# Shaping a minibinder for a Panacea domain protein

Our starting design is a 69-residue minibinder with no settled position on its target, the antitoxin SocA-like Panacea domain-containing protein of Fusobacterium necrophorum. Every structure and outcome here is a computer prediction, and nothing has been measured in the laboratory.

Target: MNKHKKLFKICSMIQTLMPDTENIVKSKSLYIIQAYHLLLYDIPAFEETIEAWMYGPSVEKAVLFFKFPEMYDYSDLSEELKNIITNVCDSLKNIPPHVLVWYMMNLETYKKHWISNKKYKYDAVNYVIPIEEIKKYHKKIYEETGSYFPPLKRMKGD

Starting binder: MPDPFNFESAEELEAYLKGLDPRQILYFLAMVEVFQIELPEPVQRLLDEYRAQFDEEAYRQAVEDLERD

Computed backbone of the complex, before any changes:
């Protein structure tokens, strides 16, 4: 029994909708899908953790999926989740990868949990971006701007 | 969506980079190389000056990490 089956169905739908899109864009879309699902339905779209990797939030099993795709039938995903996946893919399929990657690296949820010392990458608690923080951050953005995600602008450091 | 790497002058780039910490600057530089981002010559010259300030091993690691992802 594959415990990642729902995640792989989501990835299979992403692969189907964005077949010519760079793998890093497909992988980063998981954060966006999860954030929308949490905000709209208060439960996660997938149970796998999102981790703060060197170049943005990542789901390890999804990164591996897009490198070596083994497609799953995703017809039994909820219509609500399929709608989120479709809308996110429509928004991202032609994005230049560097635009999305830099955007994701500047999200406050990512920056809070990023660890630069590679010898600690197996400390999952320090790398994990809790779904409650994802929900809280994007809810705050929505309350401030009317959008669930901050606009892509050049961001200043301290 | 606007391209966060679209700089028209070295002055614009420098103002932006001053708001980043050194690690963010390192990743910015690595992304310019890996994604082959073309920038006006004065902008690229300023980036090359920033690039020269980083340890070569640290820079190569940043590039390798991005290519691995």
């Amino acid at each position: 029994m594959n415990k990642h089956k729902k995640l792989f169905k989501i990835c299979s739908m992403i692969q189907t909708l964005m077949p010519d899109t760079e793998n890093i864009v497909k992988s980063k879309s998981l954060y966006i899908i999860q954030a929308y699902h949490l905000l709209l339905y208060d439960i996660p779209a997938f149970e796998e953790t999102i981790e703060a990797w060197m170049y943005g939030p990542s789901v390890e099993k999804a990164v591996l999926f897009f490198k070596f795709p083994e497609m799953y039938d995703y017809s039994d995903l909820s219509e609500e989740l399929k709608n989120i996946i479709t809308n996110v893919c429509d928004s991202l399929k032609n994005i230049p990868p560097h635009v999305l990657v830099w955007y994701m690296m500047n999200l406050e949820t990512y920056k809070k949990h990023w660890i630069s010392n590679k010898k600690y990458k197996y400390d999952a608690v320090n790398y994990v971006i809790p779904i409650e923080e994802i929900k809280k951050y994007h809810k705050k953005i929505y309350e401030e701007t009317g959008s669930y995600f901050p606009p892509l602008k050049r961001m200043k450091g301290d | 969506m606007p391209d966060p790497f679209n700089f028209e002058s070295a002055e614009e780039l420098e103002a932006y980079l001053k708001g980043l910490d050194p690690r963010q600057i390192l990743y910015f530089l690595a992304m310019v190389e890996v994604f082959q981002i073309e920038l006006p010559e004065p902008v690229q010259r300023l980036l090359d000056e920033y690039r020269a300030q980083f340890d070569e091993e640290a820079y190569r690691q940043a590039v390798e990490d991005l290519e691995r992802d």

Each mutant is made from the incumbent, the best design so far, and compared with it. Edits always refer to the binder.

## The binder's ends and the start of helix 2

Are p.Pro2Asn, p.Asp3Glu, p.Phe7Leu and p.Leu66Phe, together, bad news for binding?

Result: Yes, predicted binding is worse. Three edits lie in the N-terminal loop and the last in helix 4. Neither design docks convincingly, so contacts cannot explain the difference.

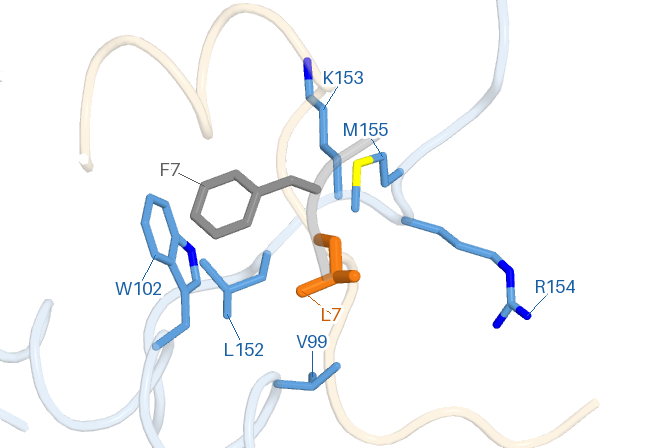
p.Phe7Leu near target Val99, Trp102 and Leu152, with the old binder overlaid on the new pose (old side chain gray, new orange, target blue). Dashes in these pictures mark polar contacts in a single prediction; a bond that most other predictions lack is treated as absent in the text.

Does p.Gln24Arg, in helix 2, leave affinity unchanged?

Result: No, predicted affinity increases, and this mutant becomes the incumbent. A defined pose appears, with Arg24 hydrogen bonding to target Asn106 and the Met105 backbone while resting against target Trp114. Arginine's reach and multiple hydrogen-bond donors plausibly supply an anchor that glutamine cannot.

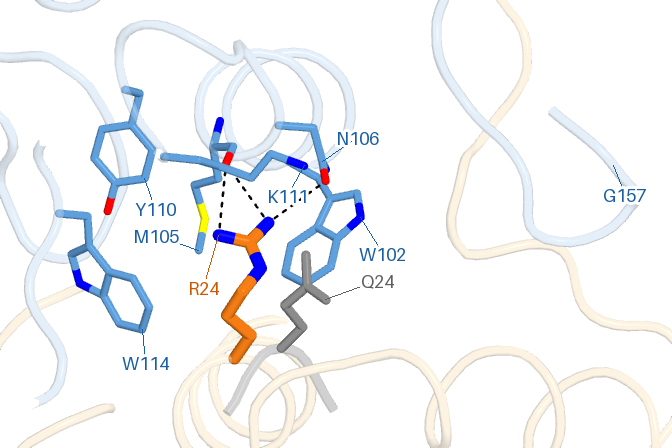
p.Gln24Arg beside target Met105, Asn106 and Trp114.

Would p.Asp69Gln, at the C-terminus, compromise the binder's hold?

Result: Unlikely; the modelled hold tightens, and the edit is kept. Position 69 still touches target Ile24, but its salt bridge to target Lys28 becomes a hydrogen bond, and binder Asp65 leaves target Tyr55. A longer, neutral side chain may sit more comfortably beside the nonpolar isoleucine.

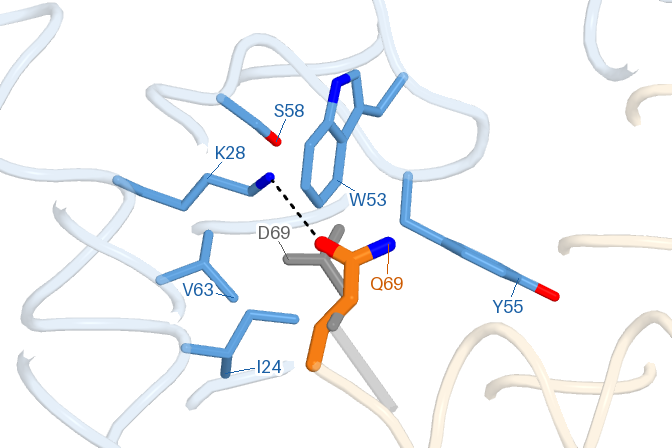
p.Asp69Gln beside target Ile24, Lys28 and Trp53.

Is p.Asp21Tyr, in the loop before helix 2, bad news for binding?

Result: Neither good nor bad in the prediction, so the incumbent stays. The backbone hydrogen bond to target Asp158 survives, and tyrosine adds contact with target Ile115 and Asp158. Binder Arg24, however, approaches the like-charged target Lys111, perhaps cancelling the gain.

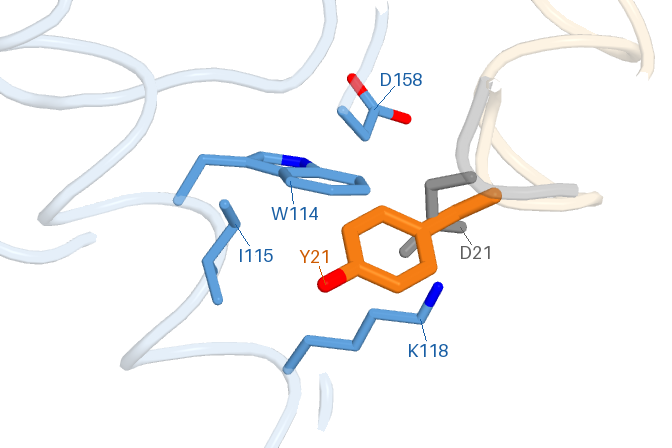
p.Asp21Tyr beside target Ile115 and Asp158.

## The surface around target Trp102

Do p.Pro2Leu, p.Tyr27His, p.Phe28Arg and p.Gln69Lys leave affinity intact?

Result: No, computed affinity drops sharply, and the pose becomes uncertain. In the incumbent's helix 2, Tyr27 lies against target Met54, Tyr55, Met105 and Trp114, and Phe28 against target Trp102; Pro2 touches target Leu152. Histidine may be too polar for its patch, and Lys69 could repel target Lys28, but no single edit can be blamed.

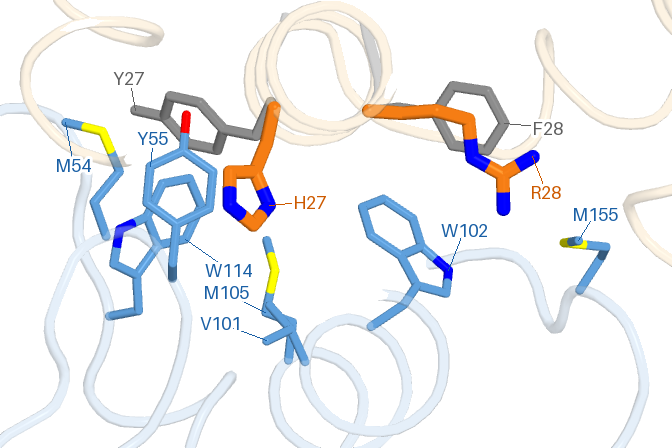
p.Tyr27His and p.Phe28Arg, overlaid on the incumbent's pose, near target Tyr55, Trp102 and Trp114.

Would p.Tyr16Lys with p.Val63Pro compromise the hold?

Result: Yes, the predicted hold is far weaker, with no dependable placement. Tyr16, in helix 1, had hydrogen bonded to target Trp102 and touched Met155 and Lys156, while Val63 only grazed target Tyr55. Lysine could be repelled by target Lys156, or proline could disrupt helix 4.

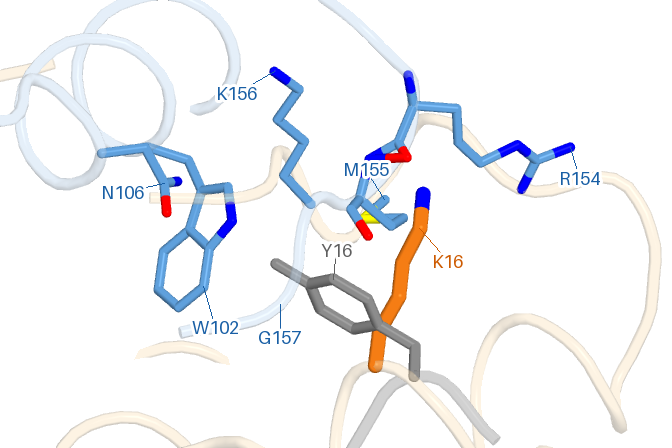
p.Tyr16Lys, overlaid on the incumbent's pose, near target Trp102, Met155 and Lys156.

Is p.Arg24Asn with p.Met31Asp bad news for binding?

Result: Yes, very bad news in the prediction, and docking becomes unreliable. Asparagine is probably too short for Arg24's hydrogen bonds and cannot replace its salt bridge to target Asp158. Further along helix 2, aspartate would put a charge where Met31 nestles among target Tyr55, His98, Val101 and Trp102. Either could be costly.

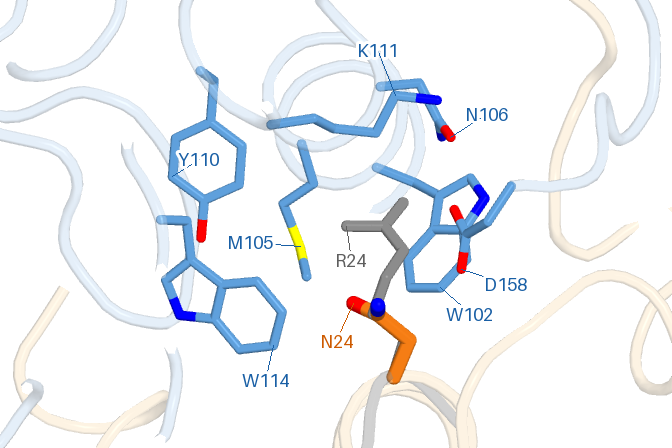
p.Arg24Asn, overlaid on the incumbent's pose, near target Met105, Asn106 and Asp158.

Do p.Pro2Glu and p.Tyr27Met leave affinity unchanged?

Result: No, predicted affinity increases greatly, and both edits carry forward. Met27 keeps all four of tyrosine's partners, possibly fitting them better through its flexibility, while Glu2 only brushes target Val99 and Leu152. Binder Met1, Tyr16 and Gln69 gain contacts with target Tyr103, Arg154 and the Met54 backbone, respectively, although Arg24 leaves target Trp114. The credit cannot be divided between the edits.

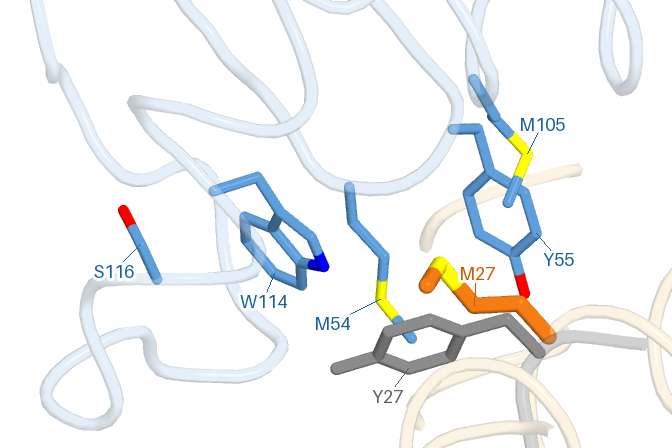
p.Tyr27Met among target Met54, Tyr55, Met105 and Trp114.

## Around target His98, Tyr55 and Asn106

Would p.Phe35Lys, in helix 2, compromise the hold?

Result: Yes, the modelled hold weakens greatly. Phenylalanine had covered target Pro97 and His98; lysine keeps His98 and forms a salt bridge to target Glu22, but gives up Pro97. Binder Tyr16 and Met31 also lose contact with target Trp102, and Met27 with target Trp114. A salt bridge apparently cannot replace the ring's broad nonpolar face.

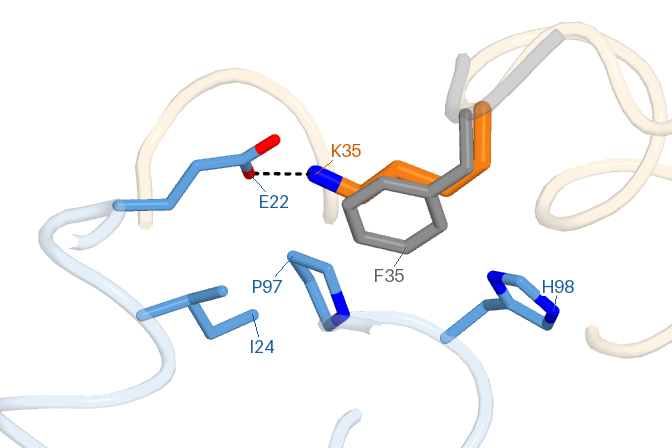
p.Phe35Lys beside target Glu22, Pro97 and His98.

Is p.Ala62Lys, in helix 4, bad news for binding?

Result: Yes, predicted binding is much worse. The backbone hydrogen bond to target Tyr55 remains, lysine reaches target Met54, and binder Arg23 and Arg24 gain contact with target Trp114. These contacts do not explain the loss, though a long, charged side chain may be awkward here.

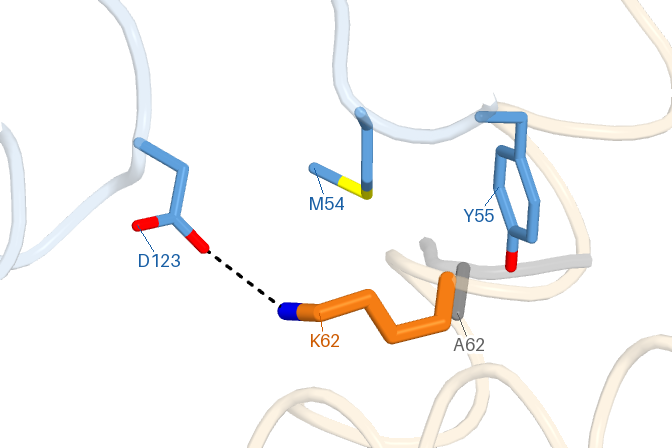
p.Ala62Lys beside target Met54, Tyr55 and Asp123.

Do p.Glu12Tyr, p.Arg24Lys, p.Leu26Thr and p.Phe35Val leave affinity intact?

Result: No, computed affinity falls steeply, and no clear pose remains. Helix 1 gives up Glu12, which formed a salt bridge with target Arg154. In helix 2, lysine keeps Arg24's charge but offers fewer hydrogen-bonding options, while smaller side chains replace Leu26 against target Tyr122 and Phe35 against target Pro97 and His98. Any of these could contribute.

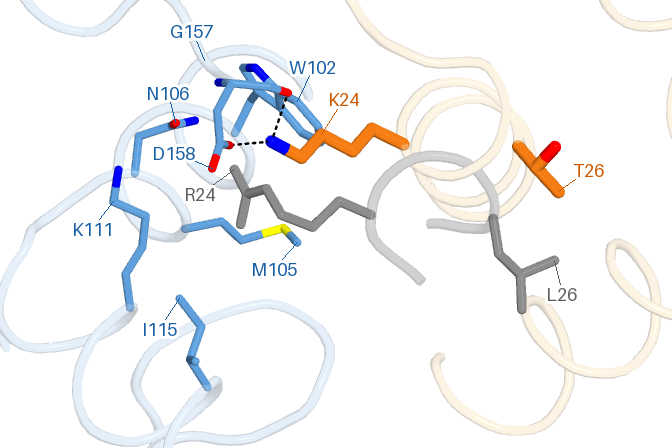
p.Arg24Lys and p.Leu26Thr, with target Met105, Asn106, Ile115 and Asp158.

Would p.Asp3Glu alone, in the N-terminal loop, compromise the hold?

Result: Yes, the predicted hold weakens. The hydrogen bond to target His98 persists, but the side chain now leans on His98 instead of Val99, and binder Arg24 loses its salt bridge to target Asp158. With charge unchanged, the extra methylene seems to disturb the fit.

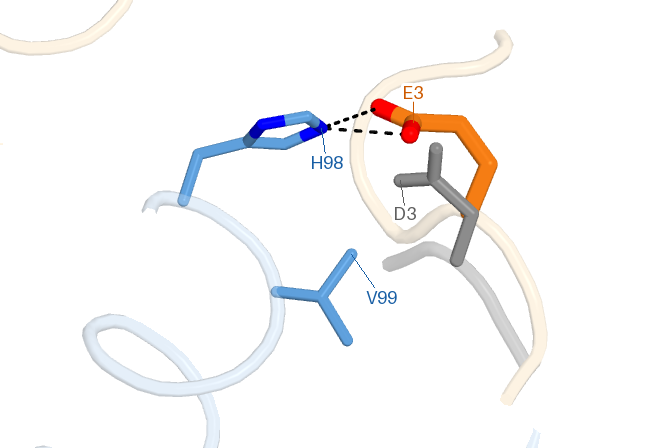
p.Asp3Glu beside target His98 and Val99.

## The target's tail and the flanks of helix 2

Are p.Asn6Ala, p.Tyr16Thr, p.Phe28Lys and p.Met31Ile bad news for binding?

Result: No, they are good news in the prediction, and all four join the incumbent. Ala6, in the N-terminal loop, moves its backbone hydrogen bond from target Arg154 to Lys156. Thr16 touches that lysine, giving up tyrosine's bond to target Trp102. Binder Lys28 keeps phenylalanine's contact with Trp102 and adds a hydrogen bond to the Lys156 backbone, while Ile31 retains only target Tyr55 and His98.

Binder Phe7 and Glu12 also engage target Lys156, the latter through a salt bridge. This regrouping around the target's tail may outweigh the lost contacts, though no edit is isolated. Evidently, positions 16 and 28 need not be aromatic.

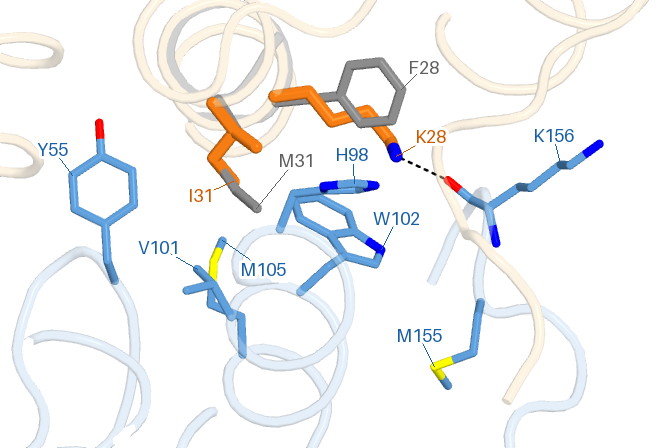
p.Met31Ile and p.Phe28Lys beside target Tyr55, His98, Trp102 and Lys156.

Do p.Asp3Gln, p.Arg23Met, p.Leu66Thr and p.Arg68Ile leave affinity intact?

Result: No, predicted affinity drops heavily, and the binder's position is unresolved. Asp3 had hydrogen bonded to target His98, and Arg23, in helix 2, had rested on target Trp114. In helix 4, Leu66 had touched target Tyr55, and the Arg68 backbone had bonded to target Lys67. With four sites altered, the cause is unclear.

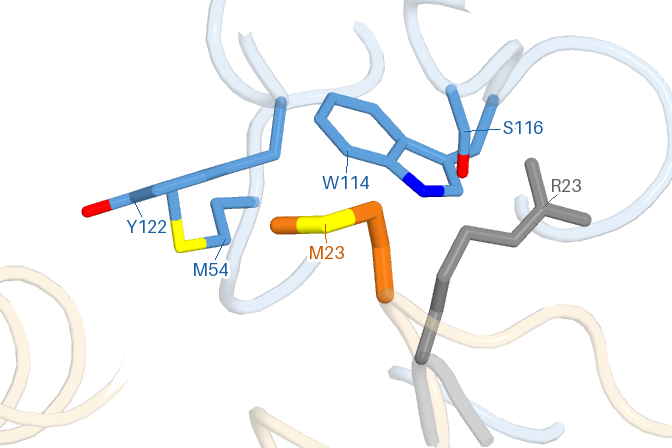
p.Arg23Met near target Met54, Trp114 and Tyr122.

Would p.Ala30Ser, in helix 2, compromise the hold?

Result: Yes, the modelled hold is far weaker. Alanine only skims target Tyr55, and serine makes no lasting contact. Yet the pose shifts, separating binder Asp3 from the face of target His98, and Ala6 and Phe7 from target Lys156. Serine's polarity and lower helix preference may unsettle the helix.

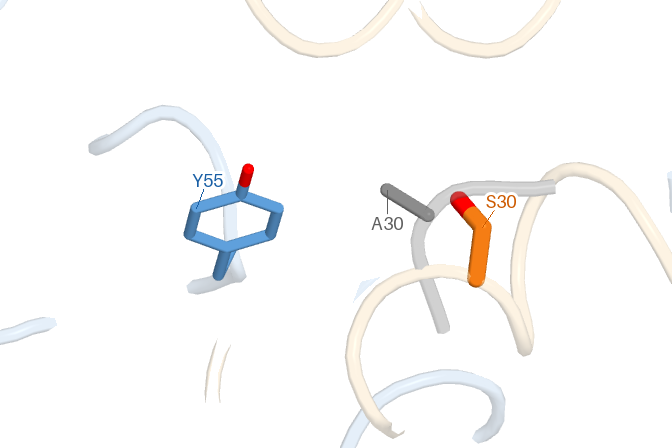
p.Ala30Ser beside target Tyr55.

Are p.Met1Phe, p.Asp3Glu, p.Leu20Asn and p.Gln61Arg bad news for binding?

Result: Yes, predicted binding is far worse. Phe1 loses methionine's contact with target Ile95, Glu3 again leaves target Val99, and Asn20, in the loop after helix 1, loses target Trp102 and Gly157. Position 61, in helix 4, has no stable target partner either way. Binder Lys28 also drops its bond to the target Lys156 backbone. Lost nonpolar contact may contribute, despite a few gains elsewhere.

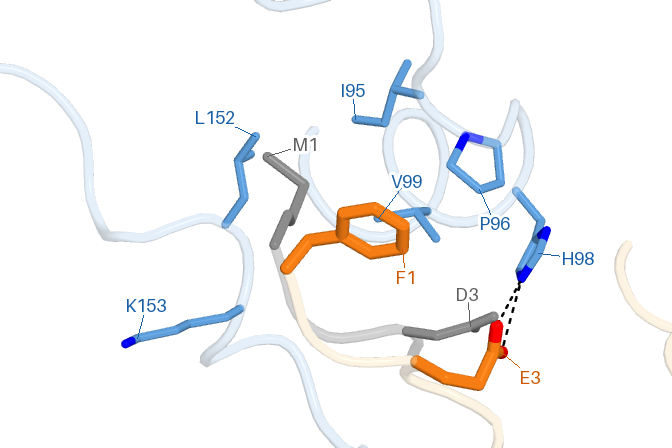
p.Met1Phe and p.Asp3Glu near target Ile95, His98, Val99 and Leu152.

## The whole interface

The best design carries p.Pro2Glu, p.Asn6Ala, p.Tyr16Thr, p.Gln24Arg, p.Tyr27Met, p.Phe28Lys, p.Met31Ile and p.Asp69Gln. It is predicted to bind far better than the start, with a well-defined interface.

Final binder: MEDPFAFESAEELEATLKGLDPRRILMKLAIVEVFQIELPEPVQRLLDEYRAQFDEEAYRQAVEDLERQ

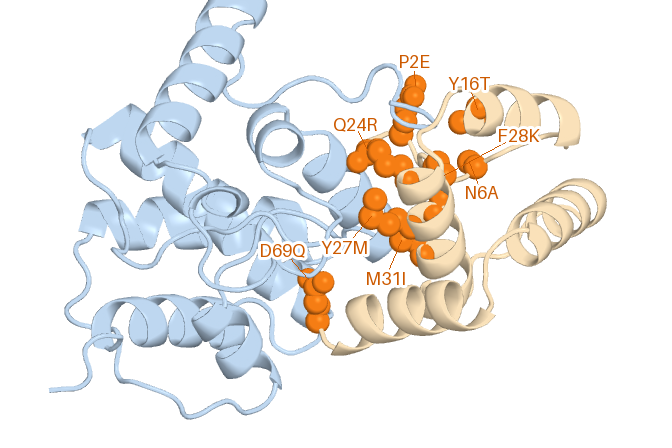
The final complex, target pale blue and binder pale orange, with side chains that differ from the start as orange spheres.

The predictions favor an interface built on the binder's helix 2. Arginine at 24 links target Met105, Asn106 and Asp158. Nonpolar side chains suit the neighboring surface: methionine at 27 against target Met54, Tyr55, Met105 and Trp114, isoleucine at 31 against Tyr55 and His98, and phenylalanine at 35 against Pro97 and His98.

Around this core, they favor a short acid at binder position 3 for target His98 and neutral glutamine at 69 for target Ile24 and Lys28. Binder Ala6, Glu12, Thr16 and Lys28 gather around target Lys156, though the evidence supports them only in combination.

The clearest things to avoid are lysine at binder position 35 or 62, serine at 30 and glutamate at 3, each unfavorable on its own. Replacing Arg24 also looks risky, although that is tested only alongside other edits. On this target, an added contact or salt bridge does not guarantee better predicted binding.